Fitting a minibinder to a molybdenum cofactor guanylyltransferase

How does a pair of helices grip a surface made largely of loops and charged side chains? This site on molybdenum cofactor guanylyltransferase from Sphingomonadaceae mixes arginines, glutamates, exposed glycine backbone and a little hydrocarbon, so a binder must pay for the water it displaces with well-placed partners. All structures here are predicted, and every binding outcome is computed from them rather than measured.

Target sequence: MRILVLAGGEGRRIGGLKPQRLLGGESLLDRALRFARAWSDEVEVADGGSDAPGIGGPLGAVAGALAKGGDFLTIACDMPFLPHDLAERLARTEAAAALAESGGRLHPVCALWRARAADGLAAYLATGRRSLHGFAEAVGYEAVEWGTDPVDAFFNINDEDDLARAEAMLSNAL

Starting binder, 71 residues: VSREERRIDNLLEQFIEDALGDLKGYAREIERLVRSGASPEAILEEFELYLKTLAFLNEVASEYIRRARRR

Modelled complex:
């Protein structure tokens, strides 16, 4: 199964260099790559180079991957504690998209995208919407829920406080 | 508030955040097209996408507010 690591994005979040920020001495991007490579030999980084022309953000990366054919998994580098059963549980669904959910929130950046999702892209783009969340809705998705006890595996790093919290969580796990 | 109601509220919040991000992107692209002397057709096409996204934002924000008033 192909895995696409979402590392692109605008610098509106922490410093615009989020994939290169260190957690436990390892960049968030390198950590995400290590996670993905434990499951798949086909790992790509979406940093804008492979995006579909004229589509920005995470949707551009997904559209570019859909154009190559086949099914693929997306993960985000700002979620450093992803569950080890992510791919297995998402693959048990049959919908065009399978999205991770935890704490009552969907995580469209952590999703399995089936090849047939490509059939809905043009109609979705015509709506003017560009979010992955909206694309999943447009093509039909299933949500797969993880619990948040003892921790939310989909905890994401958005600011310096989140990064400090992630460091603390990593130290306690050691 | 029930687990399902909280889930719907979270979903609407996520759509609002996403739509605001999309509008910022369109605004930036429209500004770039104008500065670069792009064709009127290219500018209008981008502006139409902005307007569709704004209409969507209005729909989801209105529903979010209506649900908050009900509680």
């Amino acid at each position: 199964m192909r895995i696409l690591v979402l590392a692109g994005g605008e610098g509106r979040r922490i410093g615009g260099l989020k994939p290169q920020r260190l957690l436990g001495g390892e960049s968030l991007l390198d950590r995400a790559l290590r996670f993905a490579r434990a499951w798949s030999d086909e790992v790509e980084v979406a940093d804008g180079g492979s995006d579909a022309p004229g589509i920005g953000g995470p949707l551009g990366a997904v559209a570019g991957a859909l154009a190559k054919g086949g099914d693929f998994l997306t993960i985000a580098c700002d979620m450093p504690f992803l569950p080890h059963d992510l791919a297995e549980r998402l693959a048990r669904t049959e919908a065009a998209a399978a999205l991770a959910e935890s704490g009552g929130r969907l995580h469209p950046v952590c999703a399995l995208w089936r090849a047939r999702a490509a059939d809905g892209l043009a109609a979705y783009l015509a709506t003017g919407r560009r979010s992955l969340h909206g694309f999943a809705e447009a093509v039909g998705y299933e949500a797969v829920e993880w619990g948040t006890d003892p921790v939310d595996a989909f905890f994401n790093i958005n600011d310096e406080d989140d990064l400090a919290r992630a460091e603390a969580m990593l130290s306690n796990a050691l | 508030v029930s687990r399902e109601e909280r889930r719907i509220d979270n979903l609407l919040e996520q759509f609002i955040e996403d739509a605001l991000g999309d509008l910022k992107g369109y605004a930036r692209e429209i500004e770039r097209l104008v500065r670069s002397g792009a064709s009127p057709e290219a500018i209008l096409e981008e502006f139409e996408l902005y307007l569709k996204t704004l209409a969507f934002l209005n729909e989801v924000a209105s529903e979010y507010i209506r649900r908050a008033r009900r509680r």

The binder's first helix runs from the target's Glu101 past Arg105, Leu106 and His133 to Arg130. Its second helix meets the target stretch from Ala126 to Arg129. Every swap below is in the binder, and the starting design is the first running best.

1. The Phe56 to Tyr candidate is built from the running best and is predicted to be the weaker binder. Phe56, on the second helix, rests against the target's Arg129. Tyrosine keeps the ring and adds only a hydroxyl, yet the candidate has no reliable placement, so there are no new contacts to explain the loss.

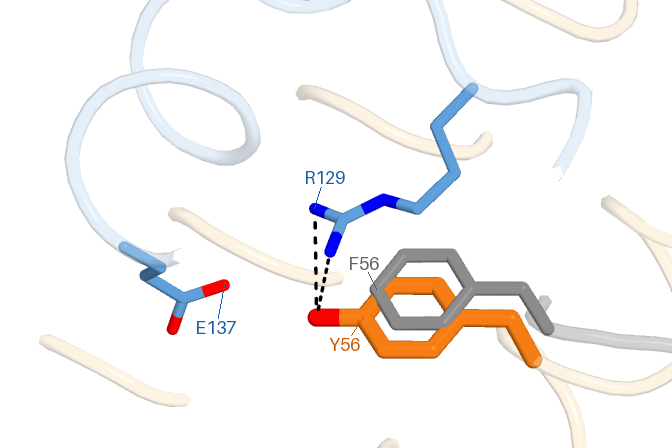
Phe56 to Tyr near Arg129 and Glu137, with the old side chain gray, the new one orange and target residues blue. Throughout, dashed lines are the polar contacts of just the one model drawn; a bond that most other predictions lack is treated as absent in the text.

2. In terms of predicted binding, Glu17 to Asn is a step backward from the running best. Glu17, on the first helix, forms a salt bridge with the target's Arg105. Asparagine is shorter and neutral, so losing that pairing is a plausible cause, though the new complex is too uncertain to confirm it.

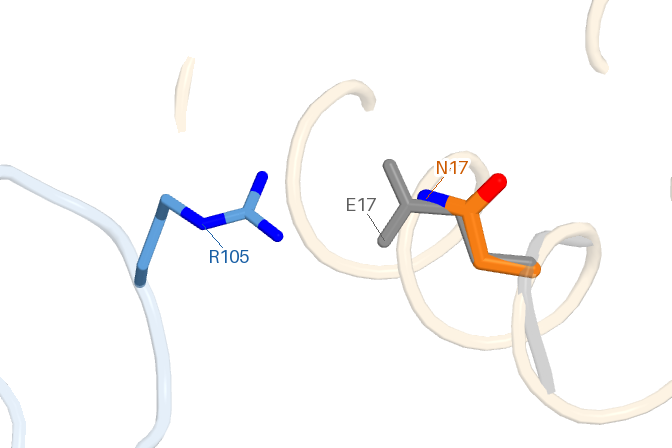
Glu17 to Asn near the target's Arg105, with the candidate laid onto the earlier pose.

3. Phe15 to Leu is expected to make no real difference to binding. Phe15, on the first helix, lies against the target's Arg129, His133 and Glu137, while leucine reaches only His133. The ring's extra contact with charged neighbors apparently adds little. Phenylalanine stays.

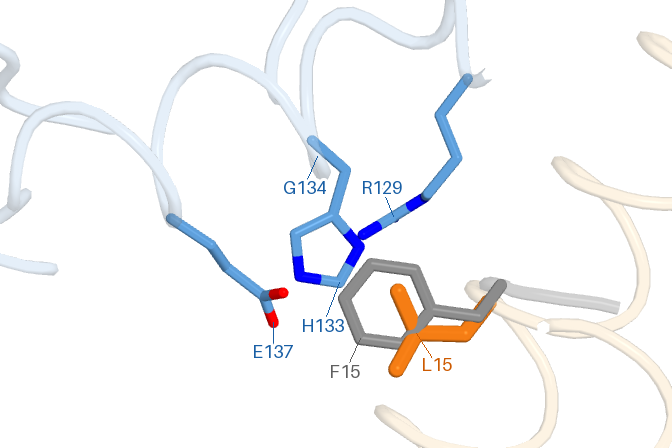
Phe15 to Leu beside the target's Arg129, His133 and Glu137.

4. The Phe15 to Lys candidate, made from the running best, is by far the stronger binder in the prediction. Lysine gives up the target's Arg129, still lies along His133, and forms a salt bridge with Glu137. Its methylenes seem to do what leucine does, while its amine gives the carboxylate a partner that neither hydrophobic residue offers. This becomes the running best.

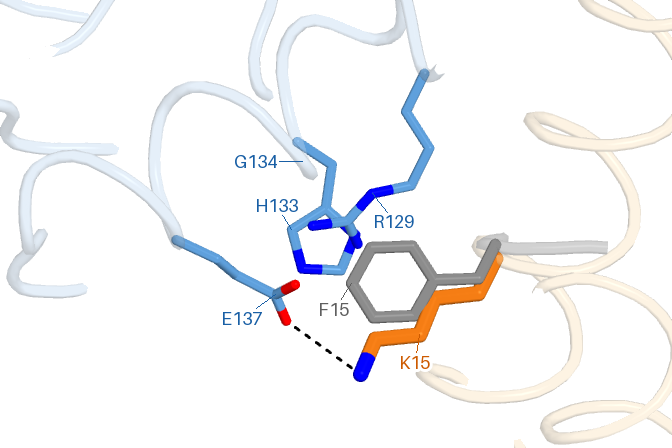
Phe15 to Lys beside the target's Arg129, His133 and Glu137.

5. Together, Leu11 to Ile, Gln14 to Met and Arg66 to Glu are a large predicted improvement over the running best. On the first helix, Ile11 touches the target's Leu106 as leucine did. Gln14 lay against Arg105 and hydrogen-bonded to the Leu106 backbone, whereas Met14 nestles against Leu106, Pro108 and His133, a patch suited to a flexible nonpolar chain. Position 66, on the second helix, has no lasting target contact either way. The binder's Glu17 loses its bridge to Arg105, which is evidently dispensable here, and Asn10 stops resting on Gly104. Methionine is a tempting explanation, but no candidate isolates it. All three swaps carry forward.

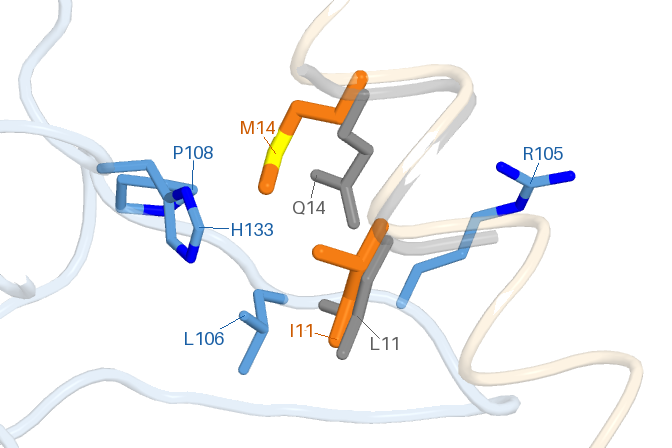
Gln14 to Met and Leu11 to Ile near the target's Arg105, Leu106, Pro108 and His133.

6. Phe56 to Tyr, tried on this running best, is expected to leave binding about the same. The ring still rests on the target's Arg129, and tyrosine adds a hydrogen bond to it with no clear benefit. The same swap hurt in candidate 1, so its effect seems to depend on the rest of the interface. It is not kept.

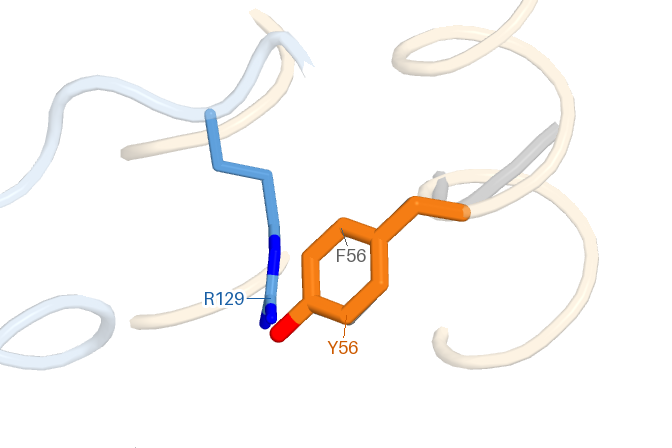
Phe56 to Tyr beside the target's Arg129.

7. The candidate carrying Glu13 to Asp, Leu49 to Val, Lys52 to Leu and Phe56 to Leu is predicted to be much the weaker binder. Beforehand, Glu13 only grazes the target's Arg105, Leu49 covers Gly128, Lys52 touches Thr127 and hydrogen-bonds to the Ala126 backbone, and Phe56 meets Arg129. No dependable complex emerges. Shrinking several side chains on the second helix may leave it underpacked, but no single swap can be blamed.

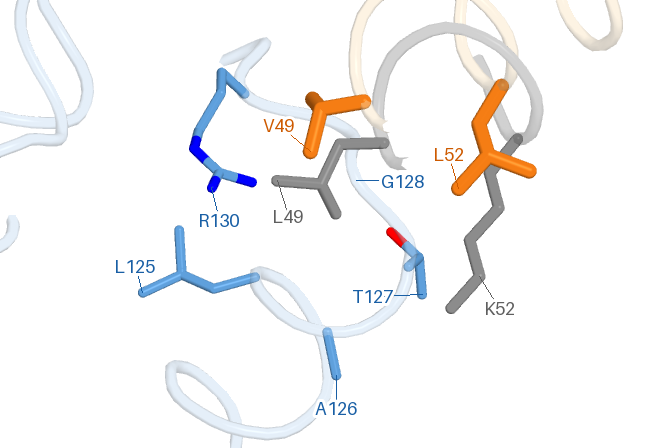
Leu49 to Val and Lys52 to Leu near the target's Ala126, Thr127 and Gly128.

8. For predicted binding, the set of Tyr26 to His, Lys52 to Leu, Thr53 to Val and Phe56 to Tyr is an improvement over the running best. His26, on the first helix, keeps tyrosine's contact and backbone hydrogen bond with the target's Gly128 but drops the bond to Arg130. Leu52 stays on Thr127 without lysine's bond to Ala126. Val53 trades threonine's bond to the Gly128 backbone for packing against Gly128 and Arg129. Tyr56 leans on and hydrogen-bonds to Arg129, which the binder's Asp22 now touches too. A snugger nonpolar fit around this loop may outweigh the lost bonds, though credit belongs to the set. All four carry forward.

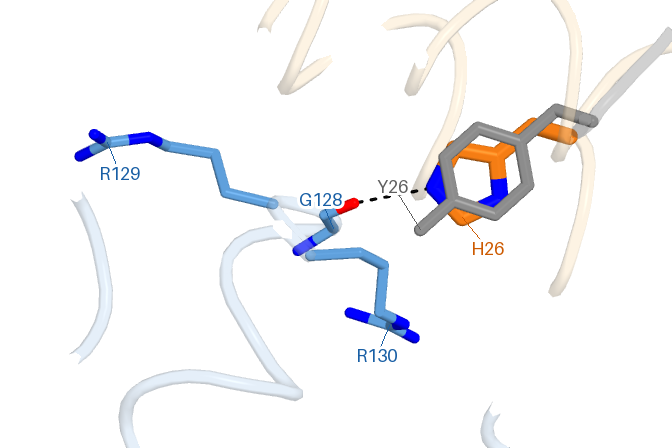
Tyr26 to His beside the target's Gly128, Arg129 and Arg130.

9. Lys15 to Glu, Leu52 to Val, Val53 to Ala and Tyr56 to Phe together are expected to impair binding severely. The candidate cannot be placed with confidence. In the earlier arrangement, Glu15 would face the target's Glu137, turning attraction into repulsion, while the other swaps would trim the surface covering Thr127 to Arg129 and remove a hydrogen bond. Either could contribute.

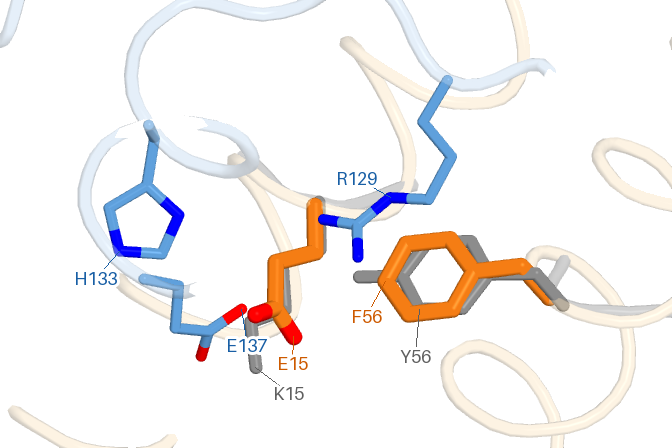
Lys15 to Glu and Tyr56 to Phe near the target's Arg129, His133 and Glu137, laid onto the earlier pose.

10. Built from the running best, the candidate with Asn10 to Thr, Glu13 to Leu, Met14 to Ser and Asp22 to Thr is a far weaker predicted binder. On the first helix, Asn10 and Asp22 had hydrogen-bonded to the target backbone at Gly104 and Arg130 respectively, Glu13 had brushed Arg105, and Met14 had covered Leu106, Pro108 and His133. The new complex is unresolved. Serine is probably too small and polar to replace methionine, but the backbone bonds are at risk too.

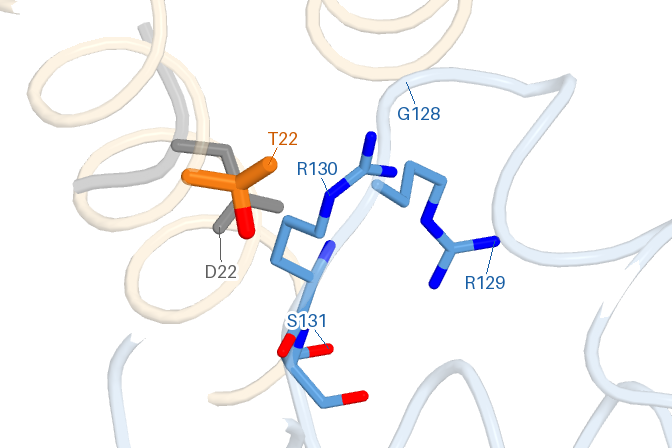
Asp22 to Thr near the target's Arg129, Arg130 and Ser131, laid onto the earlier pose.

11. In predicted binding, Asp22 to Tyr is a long step backward from the running best. Aspartate tucks against the target's Arg129 and Arg130 and bonds to the Arg130 backbone. With tyrosine, no trustworthy arrangement appears. A compact carboxylate likely suits this positive loop in a way that a bulky neutral ring cannot.

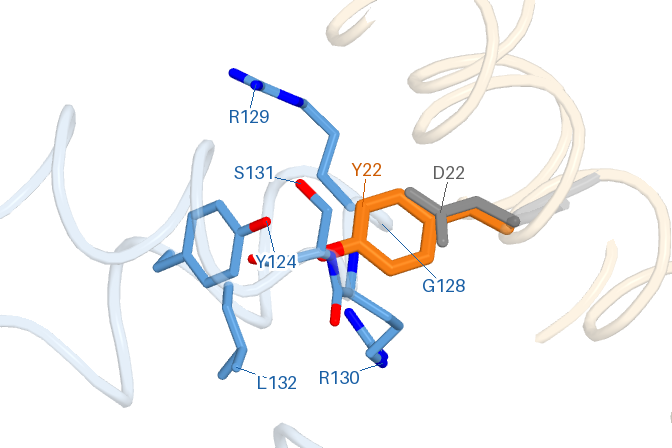
Asp22 to Tyr near the target's Gly128 to Ser131 loop, laid onto the earlier pose.

12. Asp18 to Gln is expected to weaken binding greatly. Asp18, on the first helix, sits against the target's Ser131. The binder now shifts, and Gln18 touches Phe155 and hydrogen-bonds to Asn156, including its backbone. Meanwhile the binder's Asn10 leaves Arg105 and Met14 leaves Pro108. The longer, neutral side chain seems to gain its new partners at the expense of the original fit.

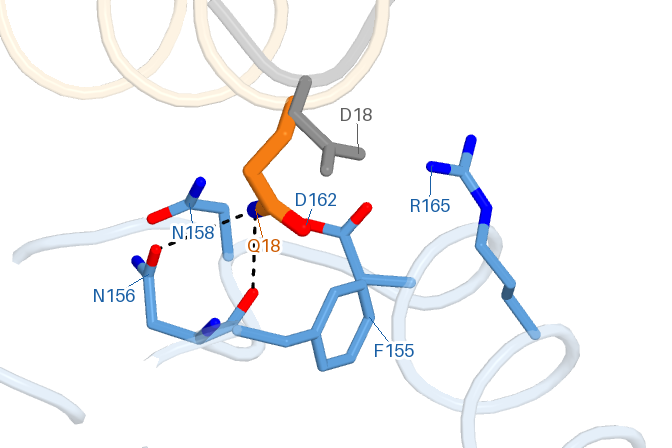
Asp18 to Gln near the target's Phe155 and Asn156, with the old binder laid onto the new pose.

13. The candidate with Lys15 to Tyr, Asp18 to Lys, Leu49 to Thr and Val53 to Asp is modelled as much the weaker binder. It docks differently. Position 15 leaves the target's His133 and Glu137 for Asp152, and position 18 leaves Ser131 for Phe155, Asn156 and a salt bridge with Asp162. Thr49 and Asp53 abandon the Gly128 loop, the former skimming Arg105 and the latter pairing with it. These new salt bridges apparently cannot replace the original interface.

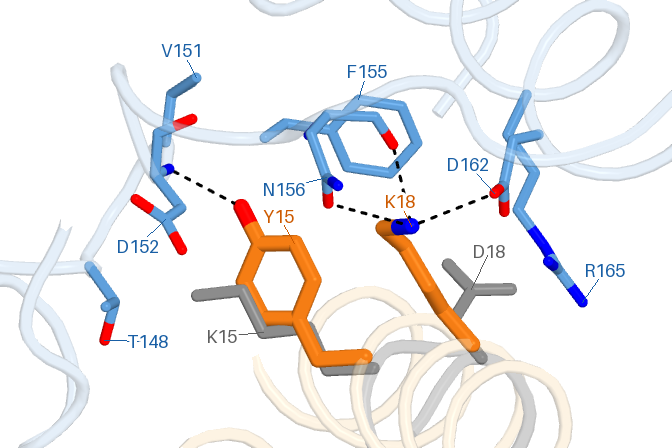
Asp18 to Lys and Lys15 to Tyr near the target's Asp152, Phe155, Asn156 and Asp162, with the old binder laid onto the new pose.

14. Taken together, Ile11 to Val, Lys15 to Pro and Val53 to Ile are a major predicted setback from the running best. These positions had met the target's Leu106, His133 with Glu137, and Gly128 with Arg129, respectively, and now no binding mode is convincing. Proline is the natural suspect, since it cannot form the salt bridge and tends to break helices, but it is not tested alone.

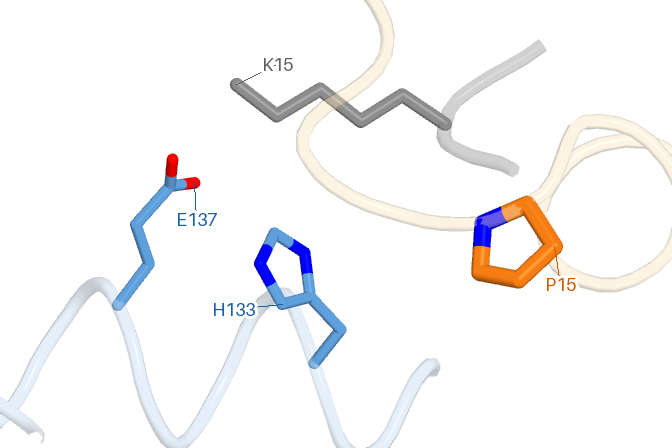
Lys15 to Pro near the target's His133 and Glu137, laid onto the earlier pose.

15. Arg7 to Tyr is expected to have little effect on binding. Arg7, early in the first helix, lies against the target's Glu101 and forms a salt bridge with it. Tyrosine keeps the contact, substitutes a hydrogen bond and also touches Gly104, while the binder's Arg3 pairs with Glu145. A neutral donor seems adequate here, but the running best stands.

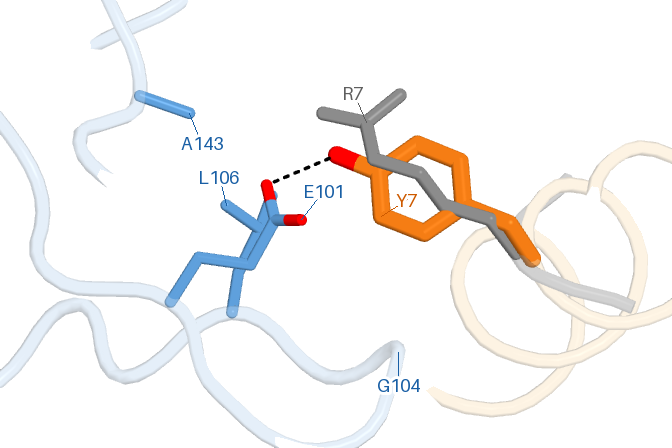
Arg7 to Tyr near the target's Glu101 and Gly104.

16. The Arg7 to Lys candidate is predicted to be neither stronger nor weaker than the running best. Lysine keeps the bridge to the target's Glu101, adds one to Glu145 and touches Gly104, and the binder's Arg3 again pairs with Glu145. Extra ion pairs at this end may gain little over hydration. Arginine stays.

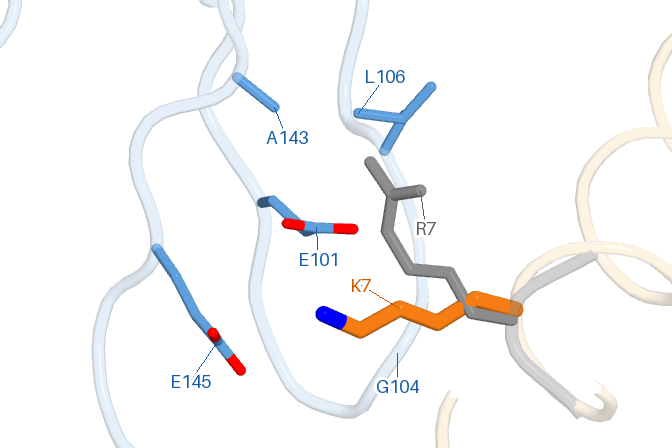
Arg7 to Lys near the target's Glu101, Gly104 and Glu145.

17. In terms of predicted binding, Arg7 to His, Lys15 to Arg, His26 to Gln and Leu49 to Ala are a large step backward. His7 scarcely reaches the target's Glu101 and Gly104. Arg15 keeps the Glu137 bridge but leaves His133, Gln26 keeps the Gly128 backbone bond without the ring's packing, and Ala49 only brushes Thr127 and Gly128. The binder's Asn10 also leaves Arg105, although Arg3 gains a bridge to Glu145 and Asp18 a hydrogen bond to Ser131. Much of the polar network survives, which points to lost packing as the shared cause.

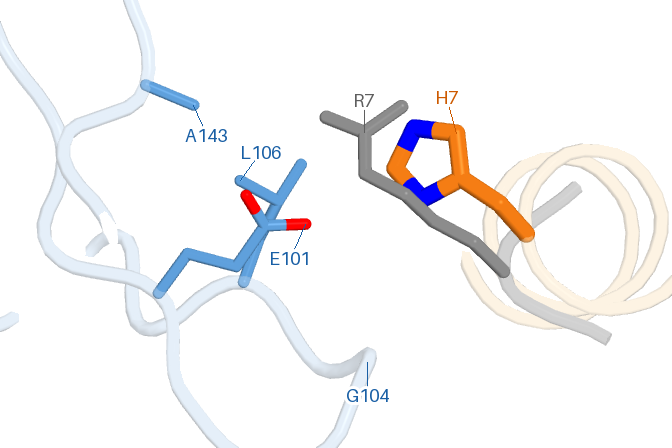
Arg7 to His near the target's Glu101 and Gly104.

The overall best is candidate 8, which accumulates Leu11 to Ile, Gln14 to Met, Phe15 to Lys, Tyr26 to His, Lys52 to Leu, Thr53 to Val, Phe56 to Tyr and Arg66 to Glu. Its interface is confidently modelled, and it is predicted to bind far better than the start.

Final sequence: VSREERRIDNILEMKIEDALGDLKGHAREIERLVRSGASPEAILEEFELYLLVLAYLNEVASEYIERARRR

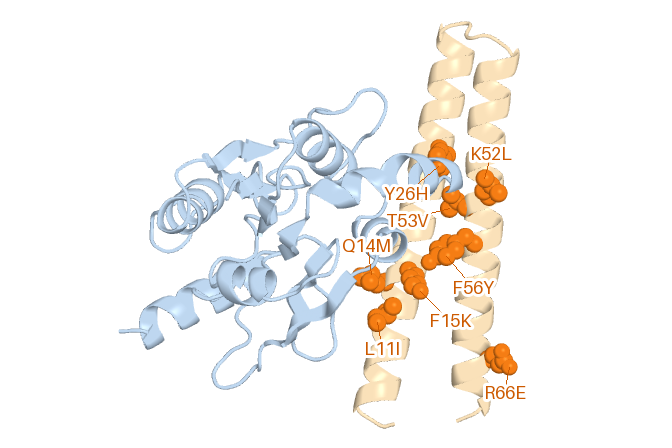
The whole final complex, with the target pale blue, the binder pale orange and side chains that differ from the start as orange spheres.

So what does this target want? On the binder's first helix, the predictions favor lysine at 15, lying along the target's His133 and pairing with Glu137, the one gain traced to a single swap. They also favor aspartates at 18 and 22 against the Arg129 to Ser131 loop. The best design has nonpolar Ile11 and Met14 over the target's Leu106 patch, with Asn10 and His26 bonding to the backbone of Gly104 and Gly128. Position 7 accepts arginine, lysine or tyrosine, each long enough to bond with Glu101.

On the second helix, the predictions favor Leu49, Leu52, Val53 and Tyr56 as a largely nonpolar cover for the target's Thr127 to Arg129, though that evidence comes from grouped swaps. They argue against longer or bulkier replacements for the two aspartates, and against combinations that shrink the packing residues or put an acid or proline at 15. Avoid chasing new polar contacts at the cost of the existing fit.